# Editing a nanobody against a C-type lysozyme inhibitor domain

The starting design is a 114-residue nanobody modelled against the strands and an adjoining loop of a C-type lysozyme inhibitor domain-containing protein from Pseudoalteromonas phenolica. Structures and binding outcomes alike are computed, with no experiment behind them.

Target: MKKLALTLALCLVSITSVQAKVVTCEDKIDSITVQPNNDVWIWFEYEDTAKLKANHSRRYELLGRAYIAMANKETVRFKIDNGELRSTKCHDLDTGFSTLIDIVN

Starting nanobody: QVQLQESGGGLVQAGGSLRLSCAASGSSSTFFQMGWYRQAPGKQREFVAISAGGKTYYAGSVKGRFTISRDNAKNTVYLQMNSLEPEDTAVYYCNVLLLLVWYWGQGTQVTVSA

A model of the two together, with the target as the first chain:
Amino acid sequence: MKKLALTLALCLVSITSVQAKVVTCEDKIDSITVQPNNDVWIWFEYEDTAKLKANHSRRYELLGRAYIAMANKETVRFKIDNGELRSTKCHDLDTGFSTLIDIVN
Amino acid sequence: QVQLQESGGGLVQAGGSLRLSCAASGSSSTFFQMGWYRQAPGKQREFVAISAGGKTYYAGSVKGRFTISRDNAKNTVYLQMNSLEPEDTAVYYCNVLLLLVWYWGQGTQVTVSA
């Protein structure tokens, strides 16, 4: 019983400690660059940057939508995971890049 | 095959400036994306600056002090480094992406003394 309770507590801590904070933002895309690890960094006009991870399941769909929106100078609505940044804001003045989850319309 | 040659590194006192150059050979095409990365001893390589599609982007730690520029006729990218600090000490690498292949220079040492 005590060992099982400790195992459950560790699982719960792992789940809760990794909980992502999803934020929806709006901006225009300024540029799109590729990194040596094949992540795609999307640079926004007002917001800083979002990373489209190389292993994102919808990578090519989202990249295609991003390029079209950039070419047409359209404002996009997008969702980011701020868990790595520990911020609920769309812009990040003092930390690294947010992970792109989705582009929504 | 694309080859990259960095130059312009050296020893400089804090507050000083250096200009790095990276000349690409072995391709007649201009590169959409050219960049600078750096690696300090015992640390992972980190992004410094990117030039892509006529735009420039910087790591937060160098923004306002460093300027990336390029000369497409010479297939050369530059990094002007001003207000250098000891924390900028690293080997600086340039890279380009061509046809899904990353090409890297051998690096140039920048050392900033207090």
């Amino acid at each position: 019983m005590k060992k099982l309770a400790l195992t459950l507590a560790l699982c719960l801590v792992s789940i809760t400690s990794v909980q992502a904070k999803v934020v929806t933002c709006e901006d225009k895309i300024d540029s799109i660059t590729v990194q040596p690890n094949n992540d795609v960094w999307i640079w926004f006009e007002y917001e800083d940057t979002a990373k489209l991870k190389a292993n994102h399941s919808r990578r090519y769909e989202l990249l295609g939508r991003a390029y079209i929106a950039m070419a047409n100078k359209e404002t996009v609505r997008f969702k980011i995971d701020n868990g790595e940044l520990r911020s609920t804001k769309c812009h990040d003045l003092d930390t690294g890049f947010s992970t792109l989850i989705d582009i929504v319309n | 095959q694309v080859q990259l040659q960095e130059s312009g590194g050296g020893l400089v006192q804090a507050g000083g400036s250096l200009r790095l150059s990276c000349a690409a050979s072995g391709s007649s095409s201009t590169f959409f994306q050219m960049g600078w990365y750096r690696q300090a001893p015992g640390k992972q390589r980190e992004f410094v600056a990117i030039s892509a599609g006529g735009k420039t982007y910087y790591a937060g730690s160098v923004k306002g002090r460093f300027t990336i520029s390029r000369d497409n006729a010479k297939n050369t990218v530059y990094l002007q480094m001003n207000s250098l600090e000891p924390e900028d000490t690293a080997v600086y690498y340039c890279n380009v992406l061509l046809l899904l292949v990353w090409y890297w220079g051998q690096g140039t040492q920048v050392t900033v003394s207090a």

Numbering is sequential along each chain. In the binder's CDR1, Q33 packs on target T33 and hydrogen-bonds to the backbone of target V34. In CDR2, I50 meets target T33, K55 forms a salt bridge with target D30, and Y57 reaches target D30, S31 and W43. CDR3's W102 covers target V34, Q35 and P36. From the framework, Y37 hydrogen-bonds to target Q35, Y37 and W104 touch target P36, and F47 rests on target W41 and W43.

Each round edits the running best, initially this design, and is compared with it.

## Round 1: L97P

After L97P in CDR3, does the binder bind more or less avidly?

Prediction: Less avidly, it seems. Leucine grazes target V34, and proline grazes target T33 too, but the pose shifts. Despite new contacts elsewhere, binder Q33 loses its backbone hydrogen bond and binder F47 leaves both target tryptophans. Proline may distort the loop.

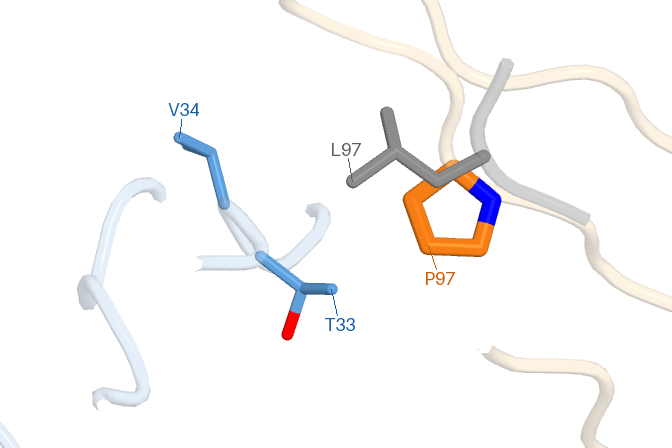
L97P near target T33 and V34, old binder laid onto the new pose, with the old side chain gray, the new orange and target residues blue. Each close-up shows one of several predicted models, with close polar atoms joined by dashes; only those that persist from model to model count as bonds in the text.

## Round 2: F32H and Y57F

Do F32H and Y57F help or hurt?

Prediction: They hurt. Binder position 32 goes from no steady contact to brushing target I32. Phenylalanine at 57 packs well but lacks the hydroxyl for hydrogen bonds to target D30 and S31, and binder F47 loses target W43. Either edit could be responsible.

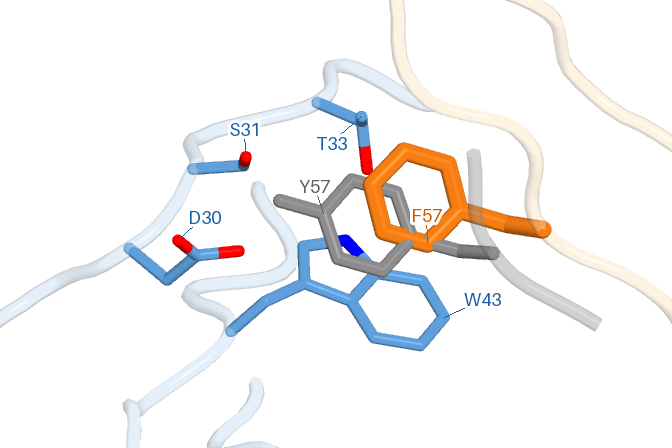
Y57F with target D30, S31, T33 and W43.

## Round 3: W102V

After W102V, how well does this binder bind?

Prediction: Probably far less well, with no reliable pose. Tryptophan spans target V34, Q35 and P36, a surface valine is presumably too small to cover.

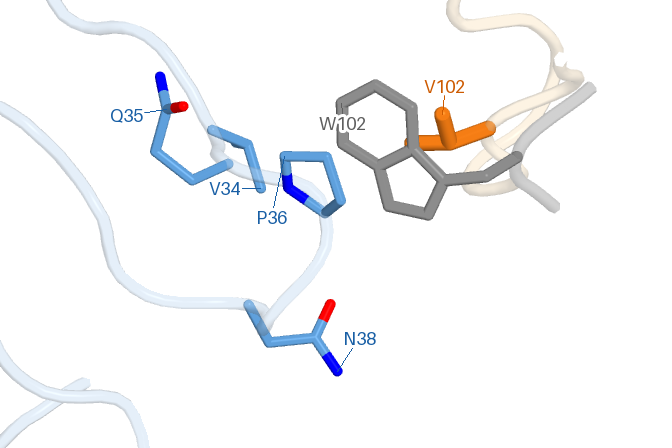
W102V laid onto the earlier pose, with target V34, Q35, P36 and N38.

## Round 4: F32V

Does F32V in CDR1 make binding more or less avid?

Prediction: Less avid, it seems. Neither side chain steadily touches the target, yet the pose shifts. The contacts leave this unexplained.

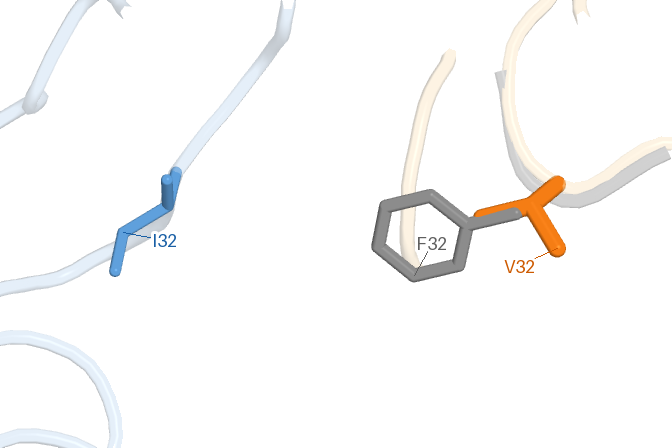
F32V near target I32.

## Round 5: Y57I

Does Y57I help or hurt?

Prediction: It hurts. Isoleucine cannot make tyrosine's hydrogen bonds to target D30 and S31 and, in a shifted pose, packs on target W41, W43, T49 and F97. These greasy contacts apparently fail to repay the lost bonds, including binder Q33's to the target backbone.

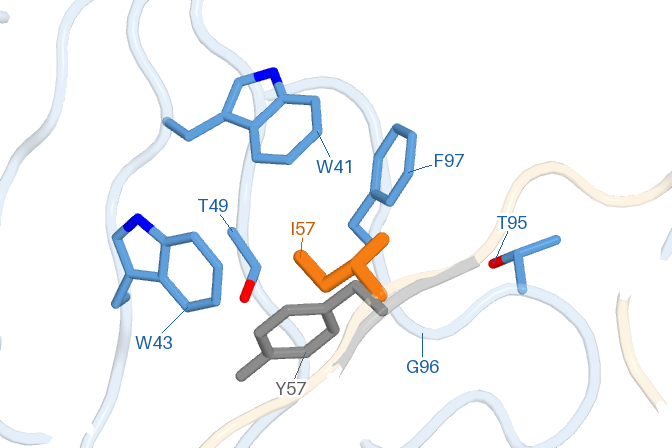
Y57I, old binder laid onto the new pose, with target W41, W43, T49, T95, G96 and F97.

## Round 6: I50Y and W102G

With I50Y and W102G, how well does the binder bind?

Prediction: Probably far less well, and no convincing pose emerges. Tyrosine adds bulk where isoleucine meets target T33, while glycine removes the ring covering target V34 to P36. Round 3 suggests that losing tryptophan could suffice.

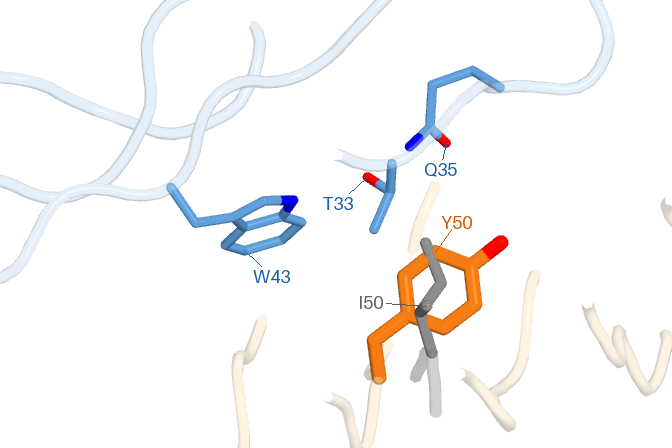
I50Y with target T33, Q35 and W43.

## Round 7: L97I

After L97I, is binding more or less avid?

Prediction: Less avid, it seems. Leucine only skims target V34, yet its isomer leaves the placement uncertain. So light a contact hardly explains this; branching nearer the backbone may disturb CDR3.

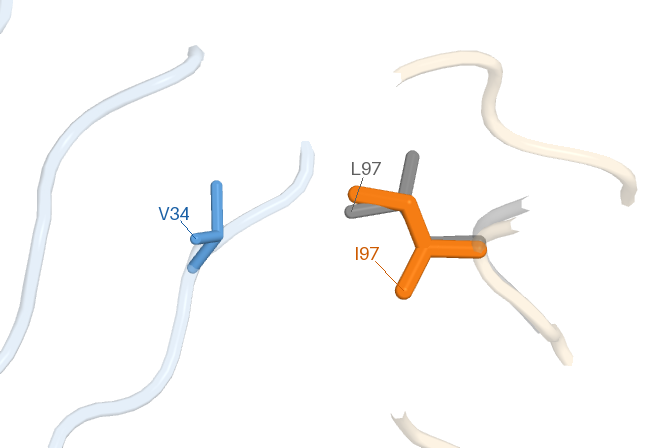
L97I near target V34.

## Round 8: Y57M

Does Y57M help or hurt?

Prediction: It hurts, leaving no dependable pose. Flexible methionine offers neither tyrosine's ring against target W43 nor its hydroxyl for target D30 and S31, and both may be missed.

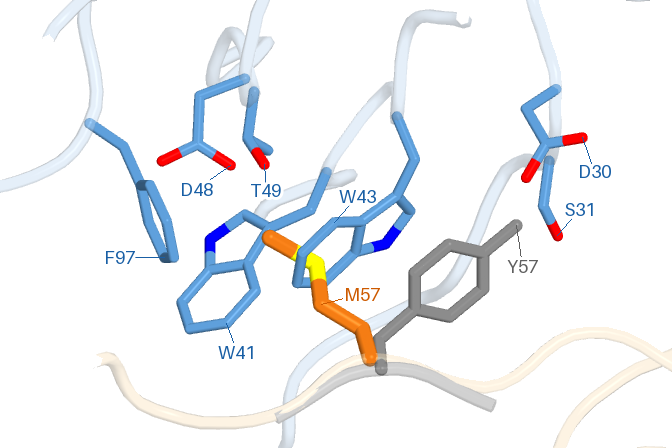
Y57M laid onto the earlier pose, with target D30, S31, W41, W43, D48, T49 and F97.

## Round 9: A52T and Y57H

After A52T and Y57H in CDR2, how well does the binder bind?

Prediction: Probably better than before. Threonine packs on target T33, which alanine scarcely reaches. Histidine, a polar ring, gives up the hydrogen bond to target D30 but keeps the one to S31 and stays against W43. Binder K55 also gains contact with target S31. The credit cannot be divided, and both edits enter the running best.

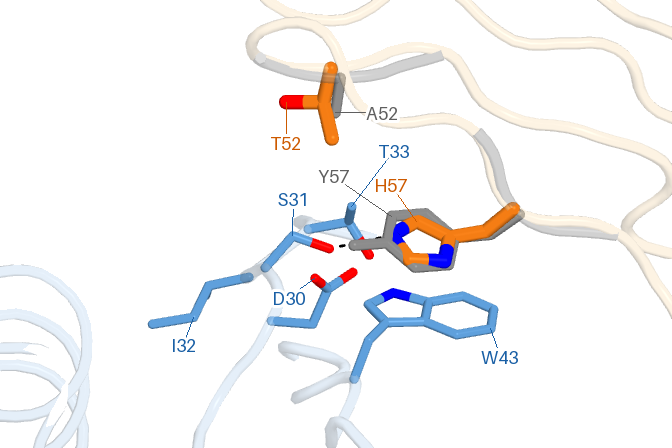
Y57H and A52T with target D30, S31, I32, T33 and W43.

## Round 10: Q33W and K55H

Do Q33W and K55H make binding more or less avid?

Prediction: Far less avid, it seems, with no trustworthy pose. Bulky tryptophan replaces the amide bonded to target V34's backbone, and mostly neutral histidine replaces the charge paired with target D30. Either loss could matter.

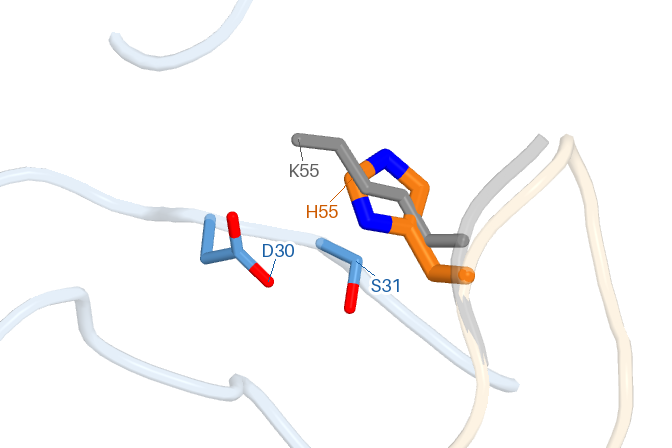
K55H with target D30 and S31.

## Round 11: Q33K and Y58N

Do Q33K and Y58N help or hurt?

Prediction: They hurt badly, and the binder finds no clear placement. Binder Y58 only brushes target W43, so suspicion leans toward replacing Q33's backbone-bonding amide with a charge, though neither edit is tested alone.

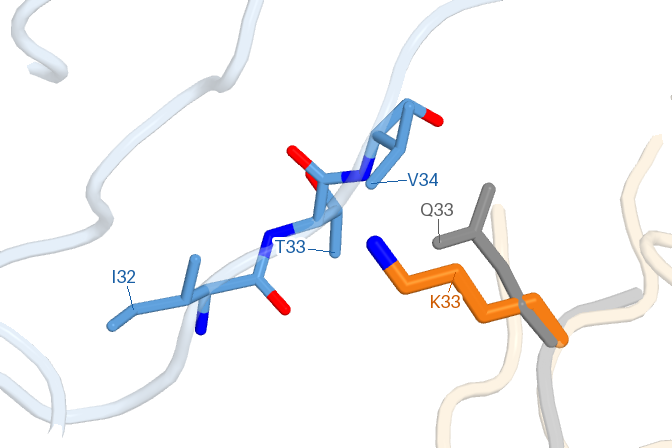
Q33K laid onto the earlier pose, with target I32, T33 and V34.

## Round 12: I50Q and K55N

With I50Q and K55N, how well does the binder bind?

Prediction: Probably less well. Glutamine keeps the packing on target T33 and adds hydrogen bonds to target T33 and Q35, but short, neutral asparagine hardly reaches target D30 or S31. The lost salt bridge may outweigh the new bonds.

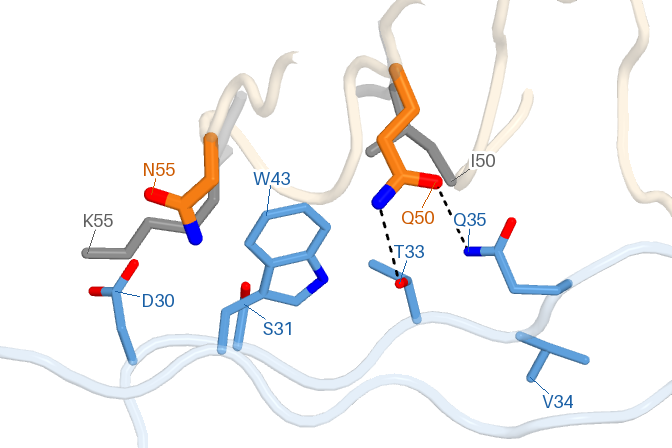
I50Q and K55N with target D30, S31, T33, V34, Q35 and W43.

## Round 13: T30S

After T30S in CDR1, is binding more or less avid?

Prediction: Apparently neither; binding looks unchanged. The edit trims a methyl group where neither residue steadily touches the target. The running best keeps threonine.

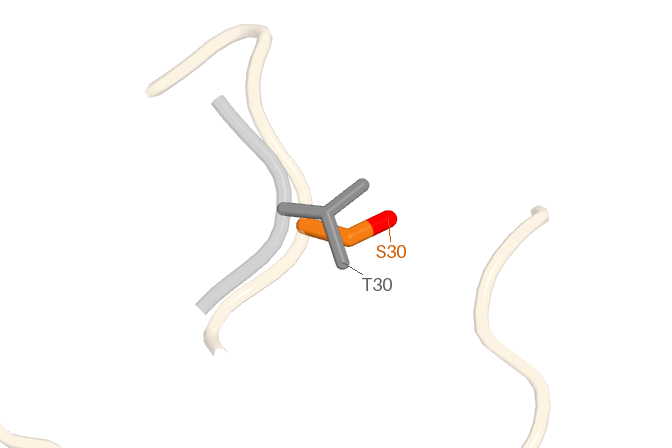
T30S, with no target residue close enough to draw.

## Round 14: Q33T and T52L

Do Q33T and T52L help or hurt?

Prediction: They hurt. Leucine at 52 still packs on target T33, but threonine at binder position 33, perhaps too short, loses the bond to target V34's backbone. Binder W102 also leaves V34. A new salt bridge from binder K63 to target D48 apparently cannot compensate.

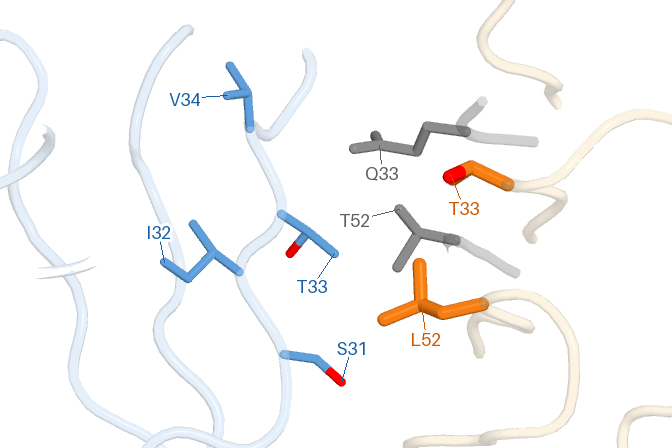
T52L and Q33T with target S31, I32, T33 and V34.

## Round 15: K55E and L97F

After K55E and L97F, how well does the binder bind?

Prediction: Probably far less well. Phenylalanine packs on target V34, as leucine does in the running best. Glutamate puts a negative charge beside target D30, turning attraction into repulsion. That is the likelier cause, although the edits come together.

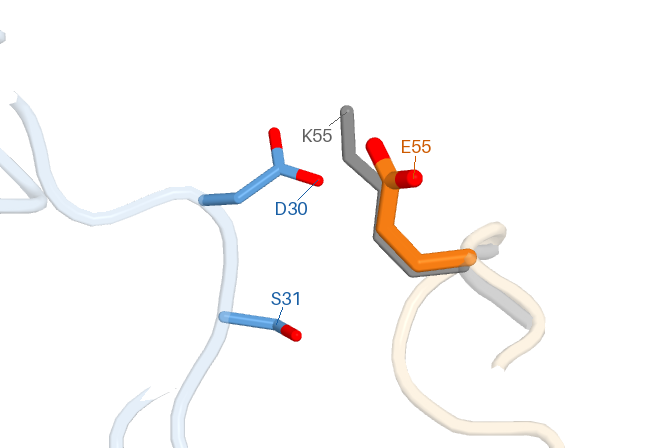
K55E with target D30 and S31.

## Round 16: T52D and N95Y

Do T52D and N95Y make binding more or less avid?

Prediction: Less avid, it seems. Aspartate still packs on target T33, while binder position 95 trades a faint touch on target P36 for one on Q35. The contacts reveal little; the added charge or bulk may be costly.

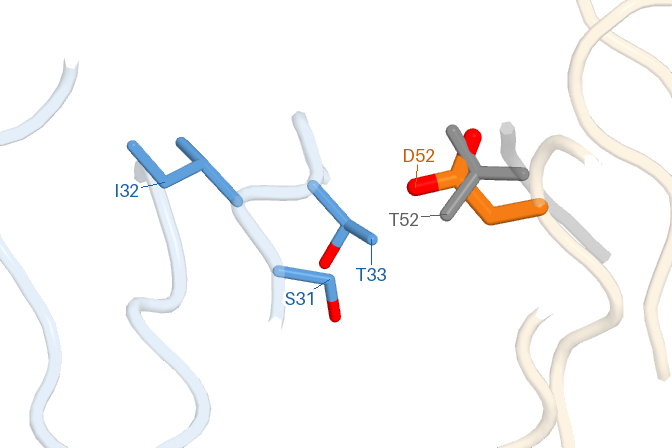
T52D with target S31, I32 and T33.

## Round 17: N95P

Does N95P in CDR3 help or hurt?

Prediction: It helps, and joins the running best. Proline, like asparagine, just grazes target P36, so the gain looks indirect, perhaps from stiffening the base of the loop. Binder W102 gains a hydrogen bond to target N38, binder Y37 packs on target Q35, and binder H57 takes over from K55 in packing on target S31.

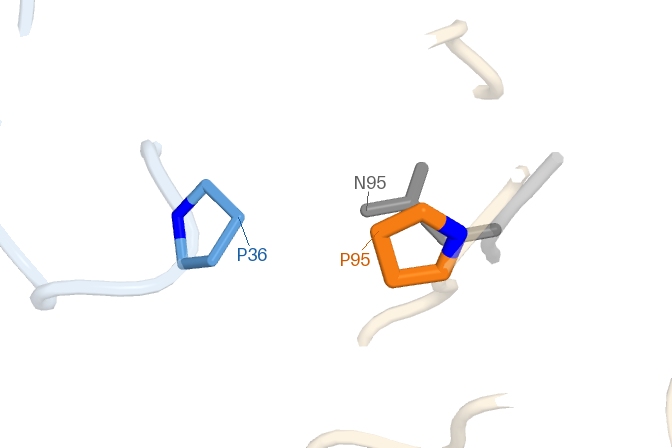
N95P near target P36.

## What this target wants

The best design carries A52T, Y57H and N95P. It is predicted to bind far better than the start, with moderate confidence in its interface.

Final nanobody: QVQLQESGGGLVQAGGSLRLSCAASGSSSTFFQMGWYRQAPGKQREFVAISTGGKTHYAGSVKGRFTISRDNAKNTVYLQMNSLEPEDTAVYYCPVLLLLVWYWGQGTQVTVSA

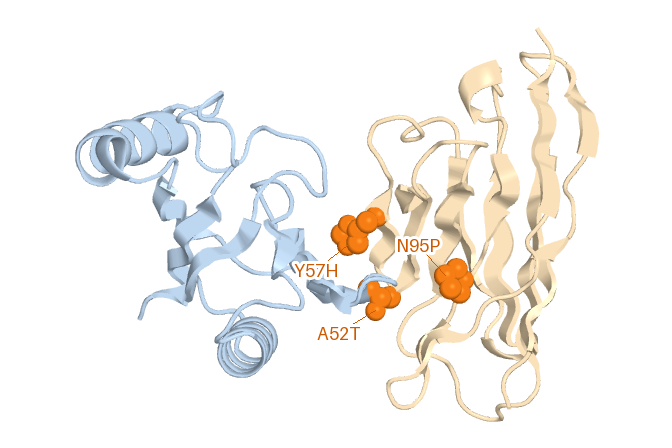
The final complex, target pale blue and binder pale orange, with changed side chains as orange spheres.

The predictions favor tryptophan at binder position 102 over target V34 to P36, flanked by Y37 and W104, with F47 against target W41 and W43. Binder I50 and T52 supply compact packing on target T33, and proline suits position 95.

They also favor well-placed polar groups: glutamine at binder 33 for target V34's backbone, lysine at 55 for target D30, and a hydrogen-bonding ring at 57 for target S31 and W43. Evidence for positions 33, 50, 52 and 55 comes only from paired edits.

They argue against shrinking W102, putting an acid beside target D30, or making position 57 nonpolar. Binder F32 and L97 are best retained too, despite touching the target little or not at all.